Designing a Minibinder for a Maritalea Hpt Domain

A tryptophan on a helical face is the landmark of this site on the Hpt domain-containing protein from Maritalea, with leucines and charged side chains nearby. Every structure and binding outcome described here is computed, not measured.

Target sequence: MSDKKENKVAPRLQGEHAVEFYTPRNRLAEVIRPNSGHTLKEMEFAAEQRIRKLGEDYPELVKKAVADMKADLASDAPFKERLDDIFMRAHDLKGQAATFGYKLVGDVGKSLCAAIRAVPDLLEKEQDILQLHINAISWALQHEHDDKVATQKSELINSLHESIKKGL

Starting binder, 68 residues: MSEEEIKNMTEEELRKLLIKKMDELIKNDSSNAPLVKSLKKFVEKRIGKFSIKELKPLIAFVSSLKES

In silico complex, binder last:
């Protein structure tokens, strides 16, 4: 067989990237040809757009994290695993919040992280506290820039903290 | 309801008012309903322990959520 010779002698397994995804002639031609830049330029544009939107699309990240936390809470996994996942999502939201101008979202996320650290056994017994925090994140996202409720934003956060303390 | 009426209410009257306002929002305000439902669950378990100090801010918060 004249043409099948060595495709298999040059292992590409693996450490690399080269082999199993491109026949050399097609992939090189696509990369080089301006007219066929559809795939590569579209991927580069999508990646660049995604990078730029990470900072401007924080509200979408919050909405997704809230949905994921609700799913975590509803799952059949052991409670400790569900709580760890919820913590991770809340921690990530909190860490990004101030950078993107979402102080209230960050404050609710901080309250949720603090509760998970301080009183995990209470949260297992009273999972309504988790549901309240998760829904408060959604509310905070909706109202972050609503000046008409500024006092009520602080009162919500304070009420969450005081009520957890009294439950202890 | 006016601030003067709230100022003169007993704790039990404030508890009933808070629940009533939350129920009205849950029925009539779909955008706030998820938060208010979870707040109602939290409050109902603990409402007998709440004094005026906790009840007034919660009523103020819930009242501010009404439409417009």
């Amino acid at each position: 067989m004249s043409d099948k010779k060595e495709n298999k002698v040059a292992p590409r397994l693996q450490g690399e990237h080269a082999v199993e995804f491109y026949t050399p002639r097609n992939r090189l031609a696509e990369v080089i040809r301006p007219n066929s830049g559809h795939t590569l330029k579209e991927m580069e544009f999508a990646a660049e757009q995604r990078i730029r939107k990470l900072g401007e699309d924080y509200p979408e990240l919050v909405k997704k994290a809230v949905a994921d936390m609700k799913a975590d809470l509803a799952s059949d996994a052991p409670f400790k695993e569900r709580l760890d996942d919820i913590f991770m999502r809340a921690h990530d939201l909190k860490g990004q919040a101030a950078t993107f101008g979402y102080k209230l979202v960050g404050d609710v996320g901080k309250s949720l992280c603090a509760a998970i650290r301080a009183v995990p056994d209470l949260l297992e017994k009273e999972q309504d506290i988790l549901q309240l925090h998760i829904n408060a994140i959604s509310w905070a996202l909706q109202h972050e820039h609503d000046d008409k409720v500024a006092t009520q934003k602080s009162e919500l956060i304070n009420s969450l903290h005081e009520s957890i303390k009294k439950g202890l | 309801m006016s601030e003067e009426e709230i100022k003169n209410m007993t704790e039990e009257e404030l508890r009933k008012l808070l629940i009533k306002k939350m129920d009205e929002l849950i029925k009539n305000d779909s955008s706030n309903a998820p938060l208010v439902k979870s707040l109602k669950k939290f409050v109902e378990k603990r409402i007998g322990k709440f004094s005026i100090k906790e009840l007034k801010p919660l009523i103020a918060f819930v009242s501010s959520l009404k439409e417009s």

The binder meets the site mainly through its third and fourth helices. Each round makes one or more substitutions in the binder and compares the variant with the baseline, the best design so far.

1. Does the F61L variant lose predicted affinity for the target? Result: Yes, the model has it losing affinity. In the fourth helix, F61 rests against target W139, Q152 and L156. With leucine there, the binder cannot be placed reliably. The smaller side chain is still hydrophobic, so the ring's size or flat shape probably matters.

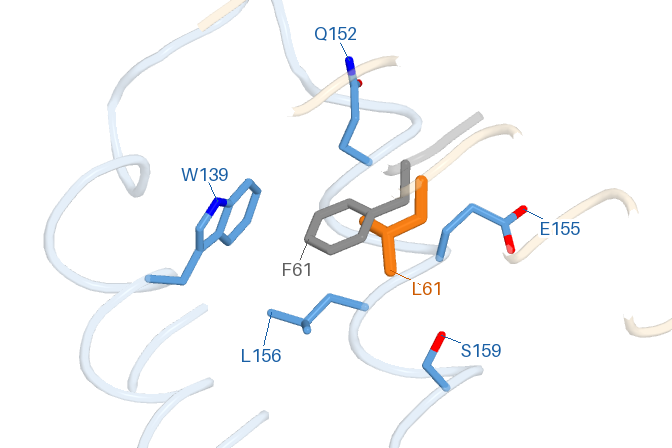
F61L near target W139, Q152 and L156, with the old side chain gray, the new one orange and target residues blue. Here and below, any dashes link polar atoms that lie close in one sampled model; the text follows the consensus of the predictions, so the two can differ.

2. Is the R46A variant expected to bind more tightly or more loosely than the baseline? Result: More loosely, by prediction. R46, in the third helix, forms salt bridges with target E126 and D128. Alanine offers neither the charge nor the reach, which may explain why no dependable complex emerges.

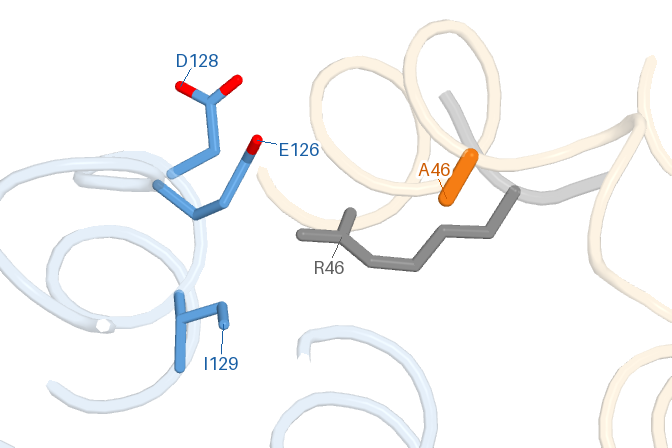
R46A beside target E126, D128 and I129.

3. What is the call on L58T: keep, cut or indifferent? Result: Cut; computed binding worsens. L58 lies against target S159 from the fourth helix, and the variant's position is uncertain. Threonine is shorter, more polar and less suited to a helix, any of which could contribute.

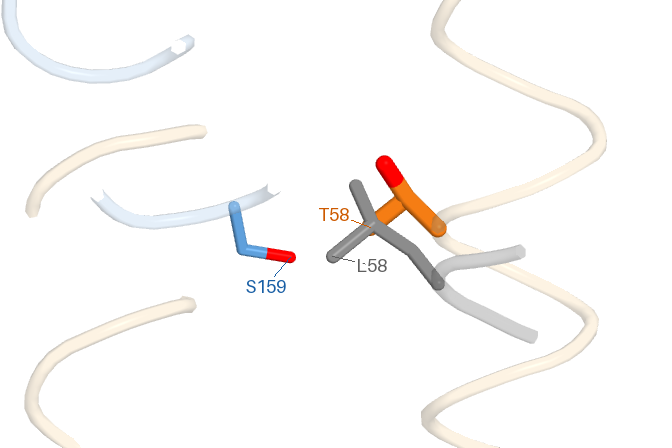
L58T next to target S159.

4. Does R46E make this a better or a worse binder? Result: A far worse one in the model. The arginine that pairs with target E126 and D128 becomes an acid, and no trustworthy arrangement is found. Repulsion between like charges would explain a heavier penalty than alanine brings.

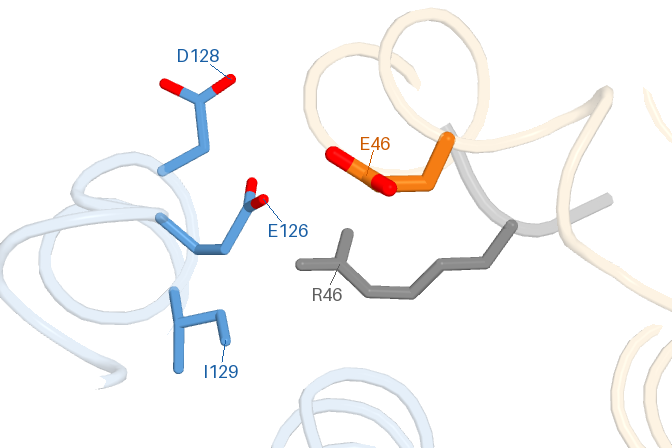
R46E with target E126, D128 and I129.

5. How do F42N, R46Y, E54Y and F61Y together affect the favourability of binding? Result: Predicted favourability drops sharply. In the baseline, F42 nestles against target I129, L132 and S163, and E54 pairs with target K166. The set removes that ring and the charges at 46 and 54, and adds a hydroxyl to the ring at 61. The docking is unresolved, and blame cannot be divided.

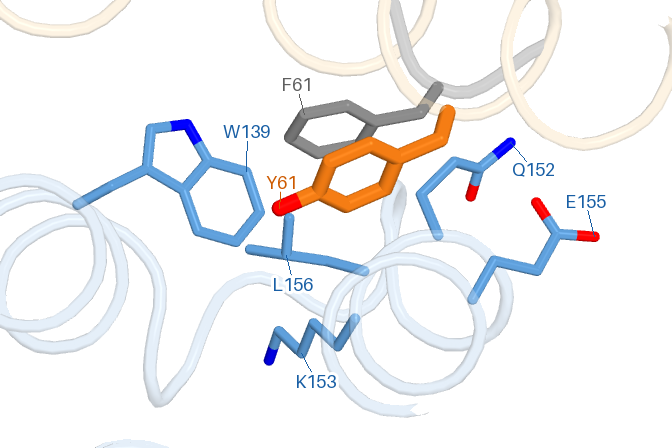
F61Y near target W139, Q152 and L156, with the variant laid onto the earlier design's pose.

6. Does the variant with L35M, L39D, K41Y and F61D lose affinity? Result: Yes, a large loss is predicted. In the third helix, L35 touches target N135, A136 and W139, L39 touches target L132, and K41 only grazes target D128. The model finds no convincing fit. Putting aspartates against hydrophobic surface at 39 and 61 is plausibly costly, though neither is tested alone.

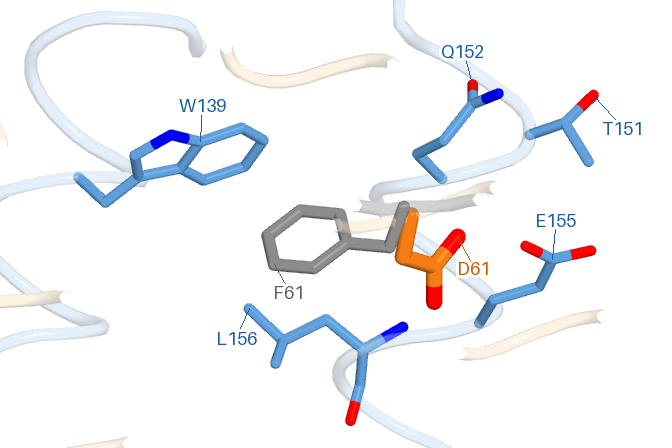
F61D near target W139, Q152 and L156, with the variant superimposed on the earlier design's pose.

7. Does the P57R variant bind more tightly or more loosely? Result: Much more tightly, as modelled, and it becomes the baseline. Proline hardly reaches target E155, whereas arginine forms a salt bridge with it and leans on target N158. Removing proline may also steady the fourth helix. Elsewhere, binder L35 gains target L156, and binder F42 and K49 gain target K166, while some packing on target L132 and N135 is lost.

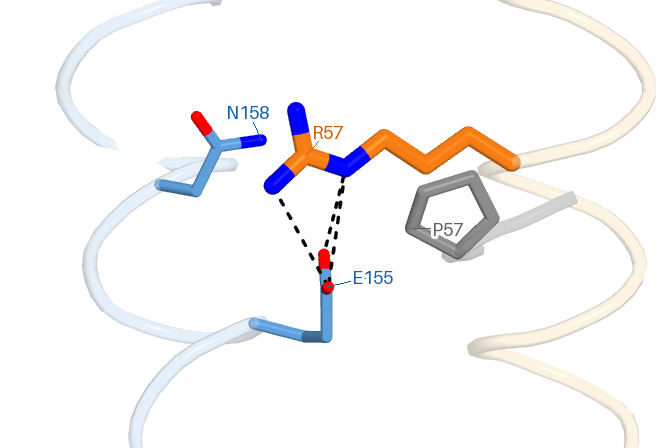
P57R alongside target E155 and N158.

8. Keep, cut or indifferent on K49R? Result: Keep; predicted binding improves, so R49 joins the baseline. K49, in the third helix, hydrogen-bonds to target K166 through its backbone. Arginine retains that bond, rests against K166 and also bonds to its backbone, probably helped by the broad guanidinium group. Binder R57 gains a hydrogen bond to target N158 as well.

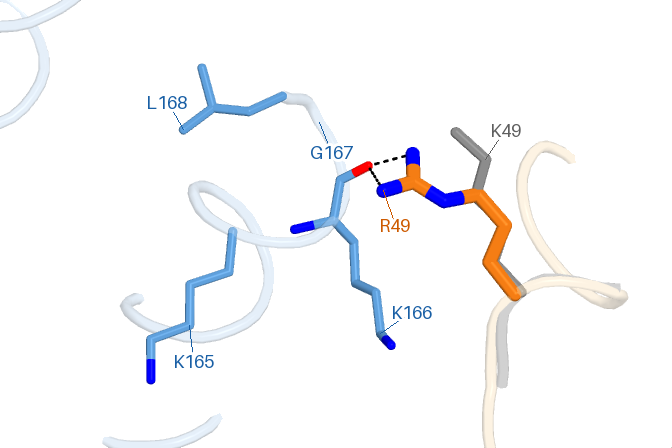
K49R with target K165, K166, G167 and L168.

9. Do K41R, F50L, R57Q and L58A make a better or a worse binder? Result: A much worse one, by computation. In the baseline, K41 contacts target D128 and Q131, the loop residue F50 lies on target K166, and L58 just brushes target S159. The variant has no reliable placement. Losing the charge that pairs R57 with target E155 is one suspect among several.

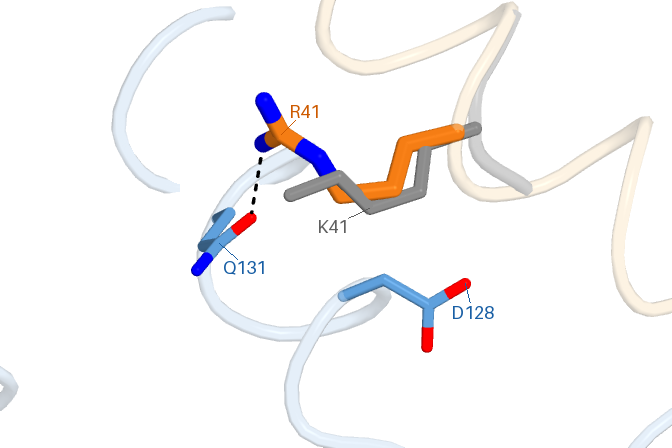
K41R near target D128 and Q131.

10. How does S31Y affect the favourability of binding? Result: It falls steeply in the prediction. This loop serine scarcely meets target Q142, while tyrosine hydrogen-bonds to it and presses against it and target H143. Binder K41 loses its bond to target Q131, but the contacts do not account for so large a decline.

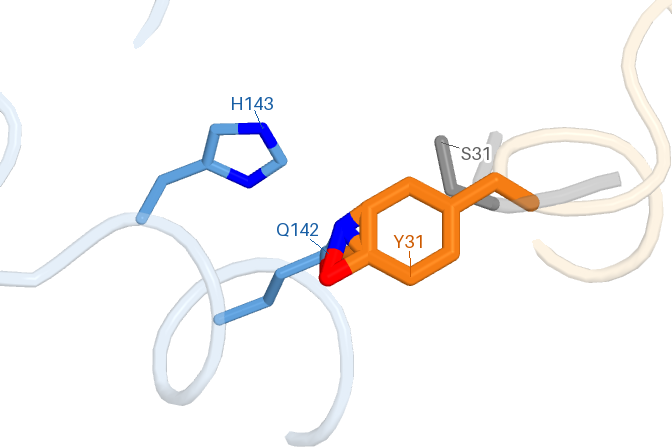
S31Y beside target Q142 and H143.

11. Does the L39Y variant lose affinity? Result: Yes, computed affinity is lower. Tyrosine preserves leucine's contact with target L132 and extends to hydrogen-bond with target S159. However, binder S38 loses its contact with target Q131, and binder R57 loses its packing on target E155 and its bond to N158. The bulkier ring may nudge the helices out of place.

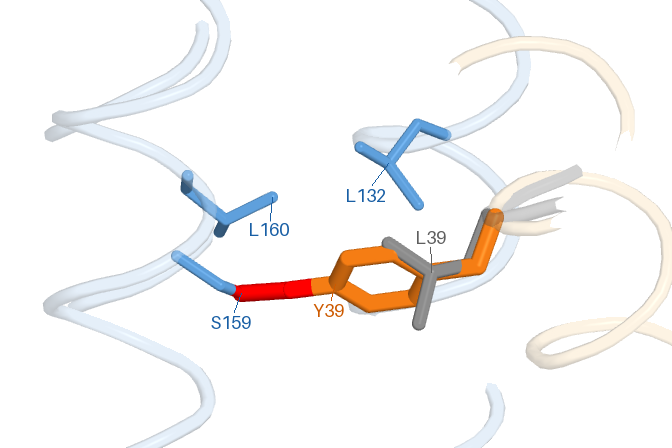
L39Y among target L132, S159 and L160.

12. With K41M, R46P, R57L and S64T, is binding tighter or looser? Result: Far looser, the model suggests. The arginines facing target E126, D128 and E155 disappear, and a proline enters the third helix. K41 and S64, which contact target Q131 and Q152 respectively, change too. The binding geometry becomes uncertain, and no single cause can be isolated.

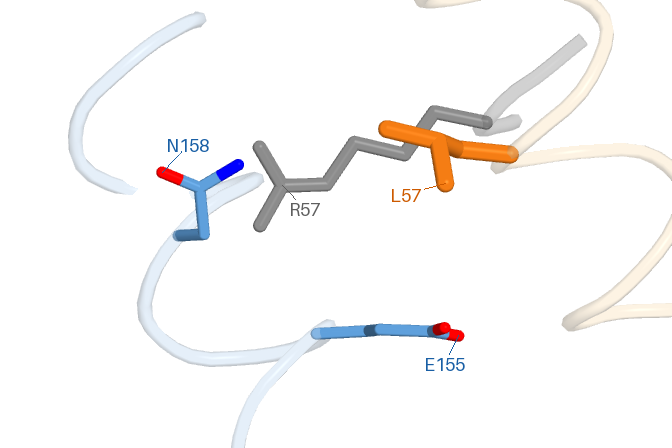
R57L near target E155 and N158.

13. What is the call on P34E? Result: Keep; modelled binding improves, and E34 enters the baseline. P34, early in the third helix, offers a backbone hydrogen bond to target N135. Glutamate rests against N135 and reaches target K70 to form a salt bridge, the likely source of the gain. The bond from binder K41 to target Q131 is lost here too, so it appears dispensable.

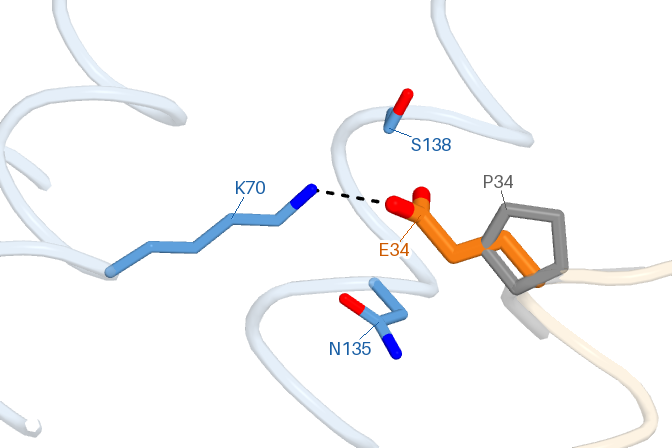
P34E with target K70, N135 and S138.

14. Does R46L give a better or a worse binder? Result: A far worse one is predicted. Leucine maintains the contact that R46 now makes with target K166, but forfeits the salt bridges to target E126 and D128. Together with the alanine and glutamate variants, this points to a need for positive charge here.

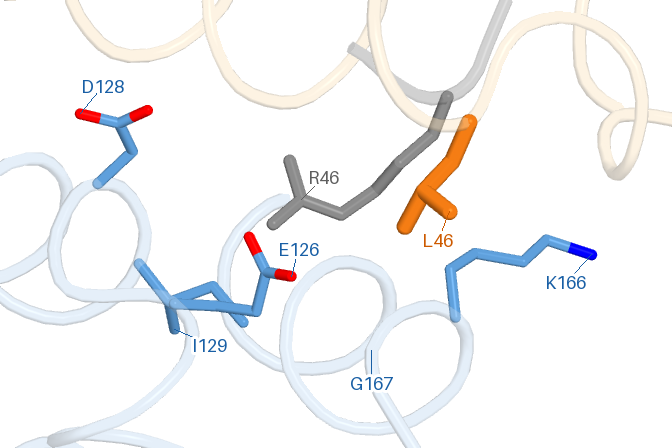
R46L near target E126, D128 and K166.

15. What does S38N do to the favourability of binding? Result: It goes down greatly in the model. Like serine, asparagine touches target L132 and hydrogen-bonds to target N135, and it adds packing on N135. Yet binder L35, K41 and R57 lose packing on target L156, D128 and E155, respectively. This third-helix position may be too tight for the larger side chain.

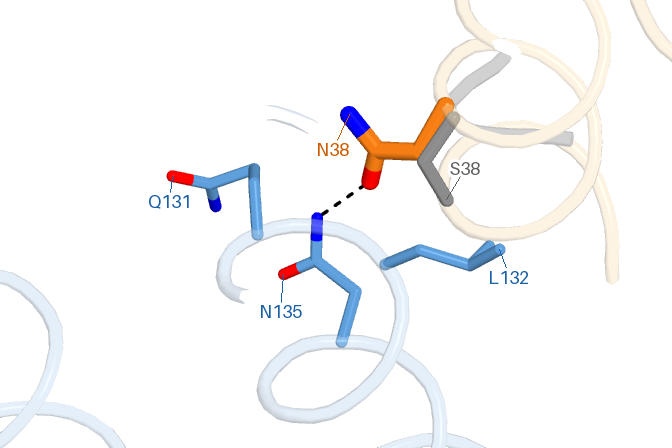
S38N against target Q131, L132 and N135.

16. Does the variant with N32Q, F50L, E54R and R57L lose affinity? Result: Yes, the expected loss is large. Q32 retains the loop's hydrogen bond to target W139. R54 trades the salt bridge with target K166 for one with E162, and reaches G167 and L168. L50 leaves target K166, as do binder F42 and the backbone bond from R49, while L57 gives up the salt bridge to target E155. These losses may jointly outweigh the new contacts.

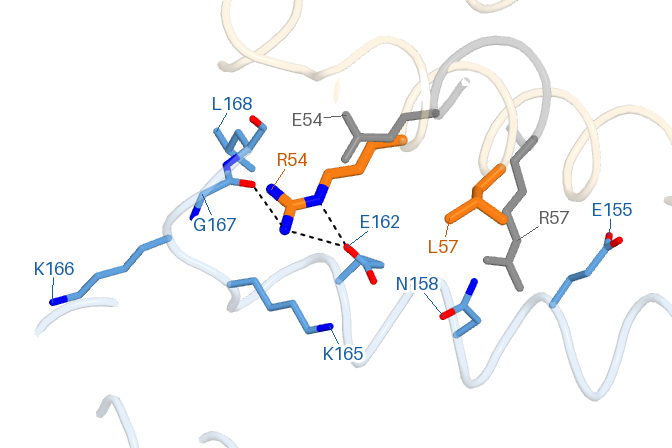
E54R and R57L with target E155, N158, E162 and K166.

17. Does the R57I variant bind more tightly or more loosely? Result: Much more loosely, by prediction. Isoleucine only skims target E155, losing both the salt bridge and the contacts with target N158. It is not a proline either, so the earlier gain at 57 probably owes much to arginine's charge and length.

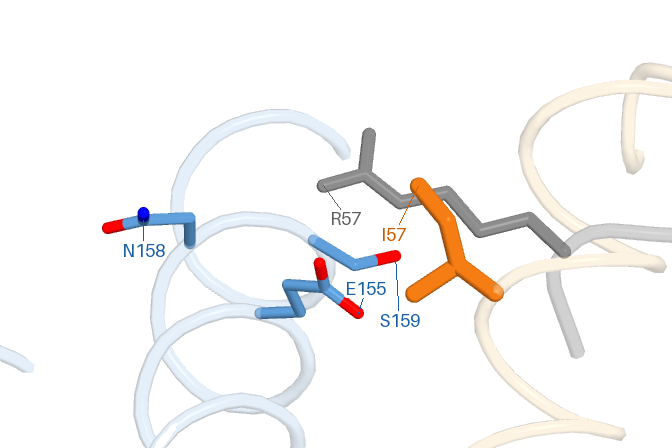
R57I near target E155, N158 and S159.

18. Keep, cut or indifferent on S68V? Result: Indifferent; computed binding is about level, and the baseline stands. The binder's last residue goes from brushing target V149 and Q152 to resting on V149. A small hydrophobic contact at a chain end may be worth little alone.

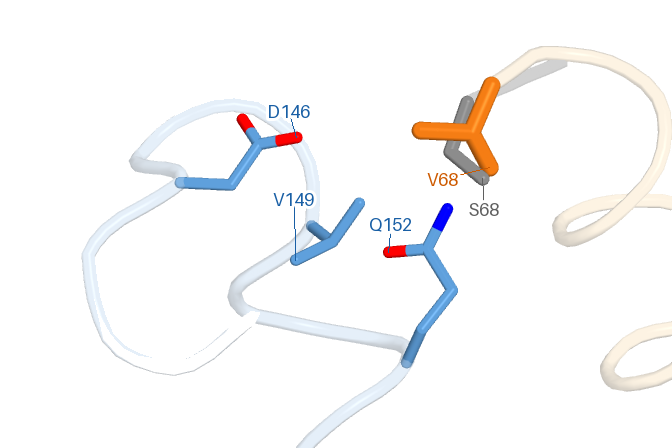
S68V beside target D146, V149 and Q152.

19. Do N32S, K41T, F50Y and S68V make a better or a worse binder? Result: A better one in the prediction, and all four are carried forward. S32 preserves the hydrogen bond to target W139, Y50 stays on target K166, and T41 largely withdraws from target D128. V68 now nestles among target W139, H143, V149 and Q152. That fuller packing may help, but S68V alone is neutral, so the credit belongs to the combination.

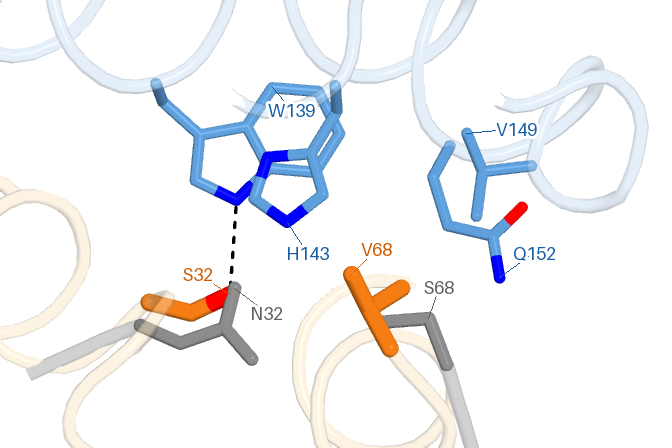
S68V and N32S with target W139, H143, V149 and Q152.

The best design is this last variant, carrying N32S, P34E, K41T, K49R, F50Y, P57R and S68V. Its interface is modelled with confidence, and it is predicted to bind far better than the starting binder.

Final sequence: MSEEEIKNMTEEELRKLLIKKMDELIKNDSSSAELVKSLKTFVEKRIGRYSIKELKRLIAFVSSLKEV

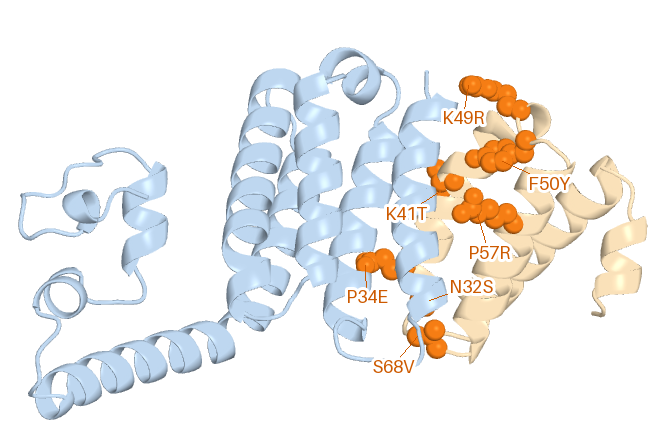
The final complex, with the target pale blue, the binder pale orange and side chains that differ from the start as orange spheres.

For this target, the predictions favor a hydrophobic centre surrounded by matched charges. Binder L35, L39, F42, F61 and L65 cover the surface around target I129, L132, W139 and L156, with phenylalanine preferred to leucine at 61, leucine to tyrosine at 39, and leucine to threonine at nearby 58. Position 38 does better with a small serine bonding to target N135. Around the centre, the models favor arginine at 46 for target E126 and D128, arginine at 57 for target E155, arginine at 49 for the backbone of target K166, and glutamate at 34 for target K70. They argue against removing or reversing the charge at 46, removing it at 57, and adding bulk at 31, 38 or 39, even where the larger side chain makes new contacts.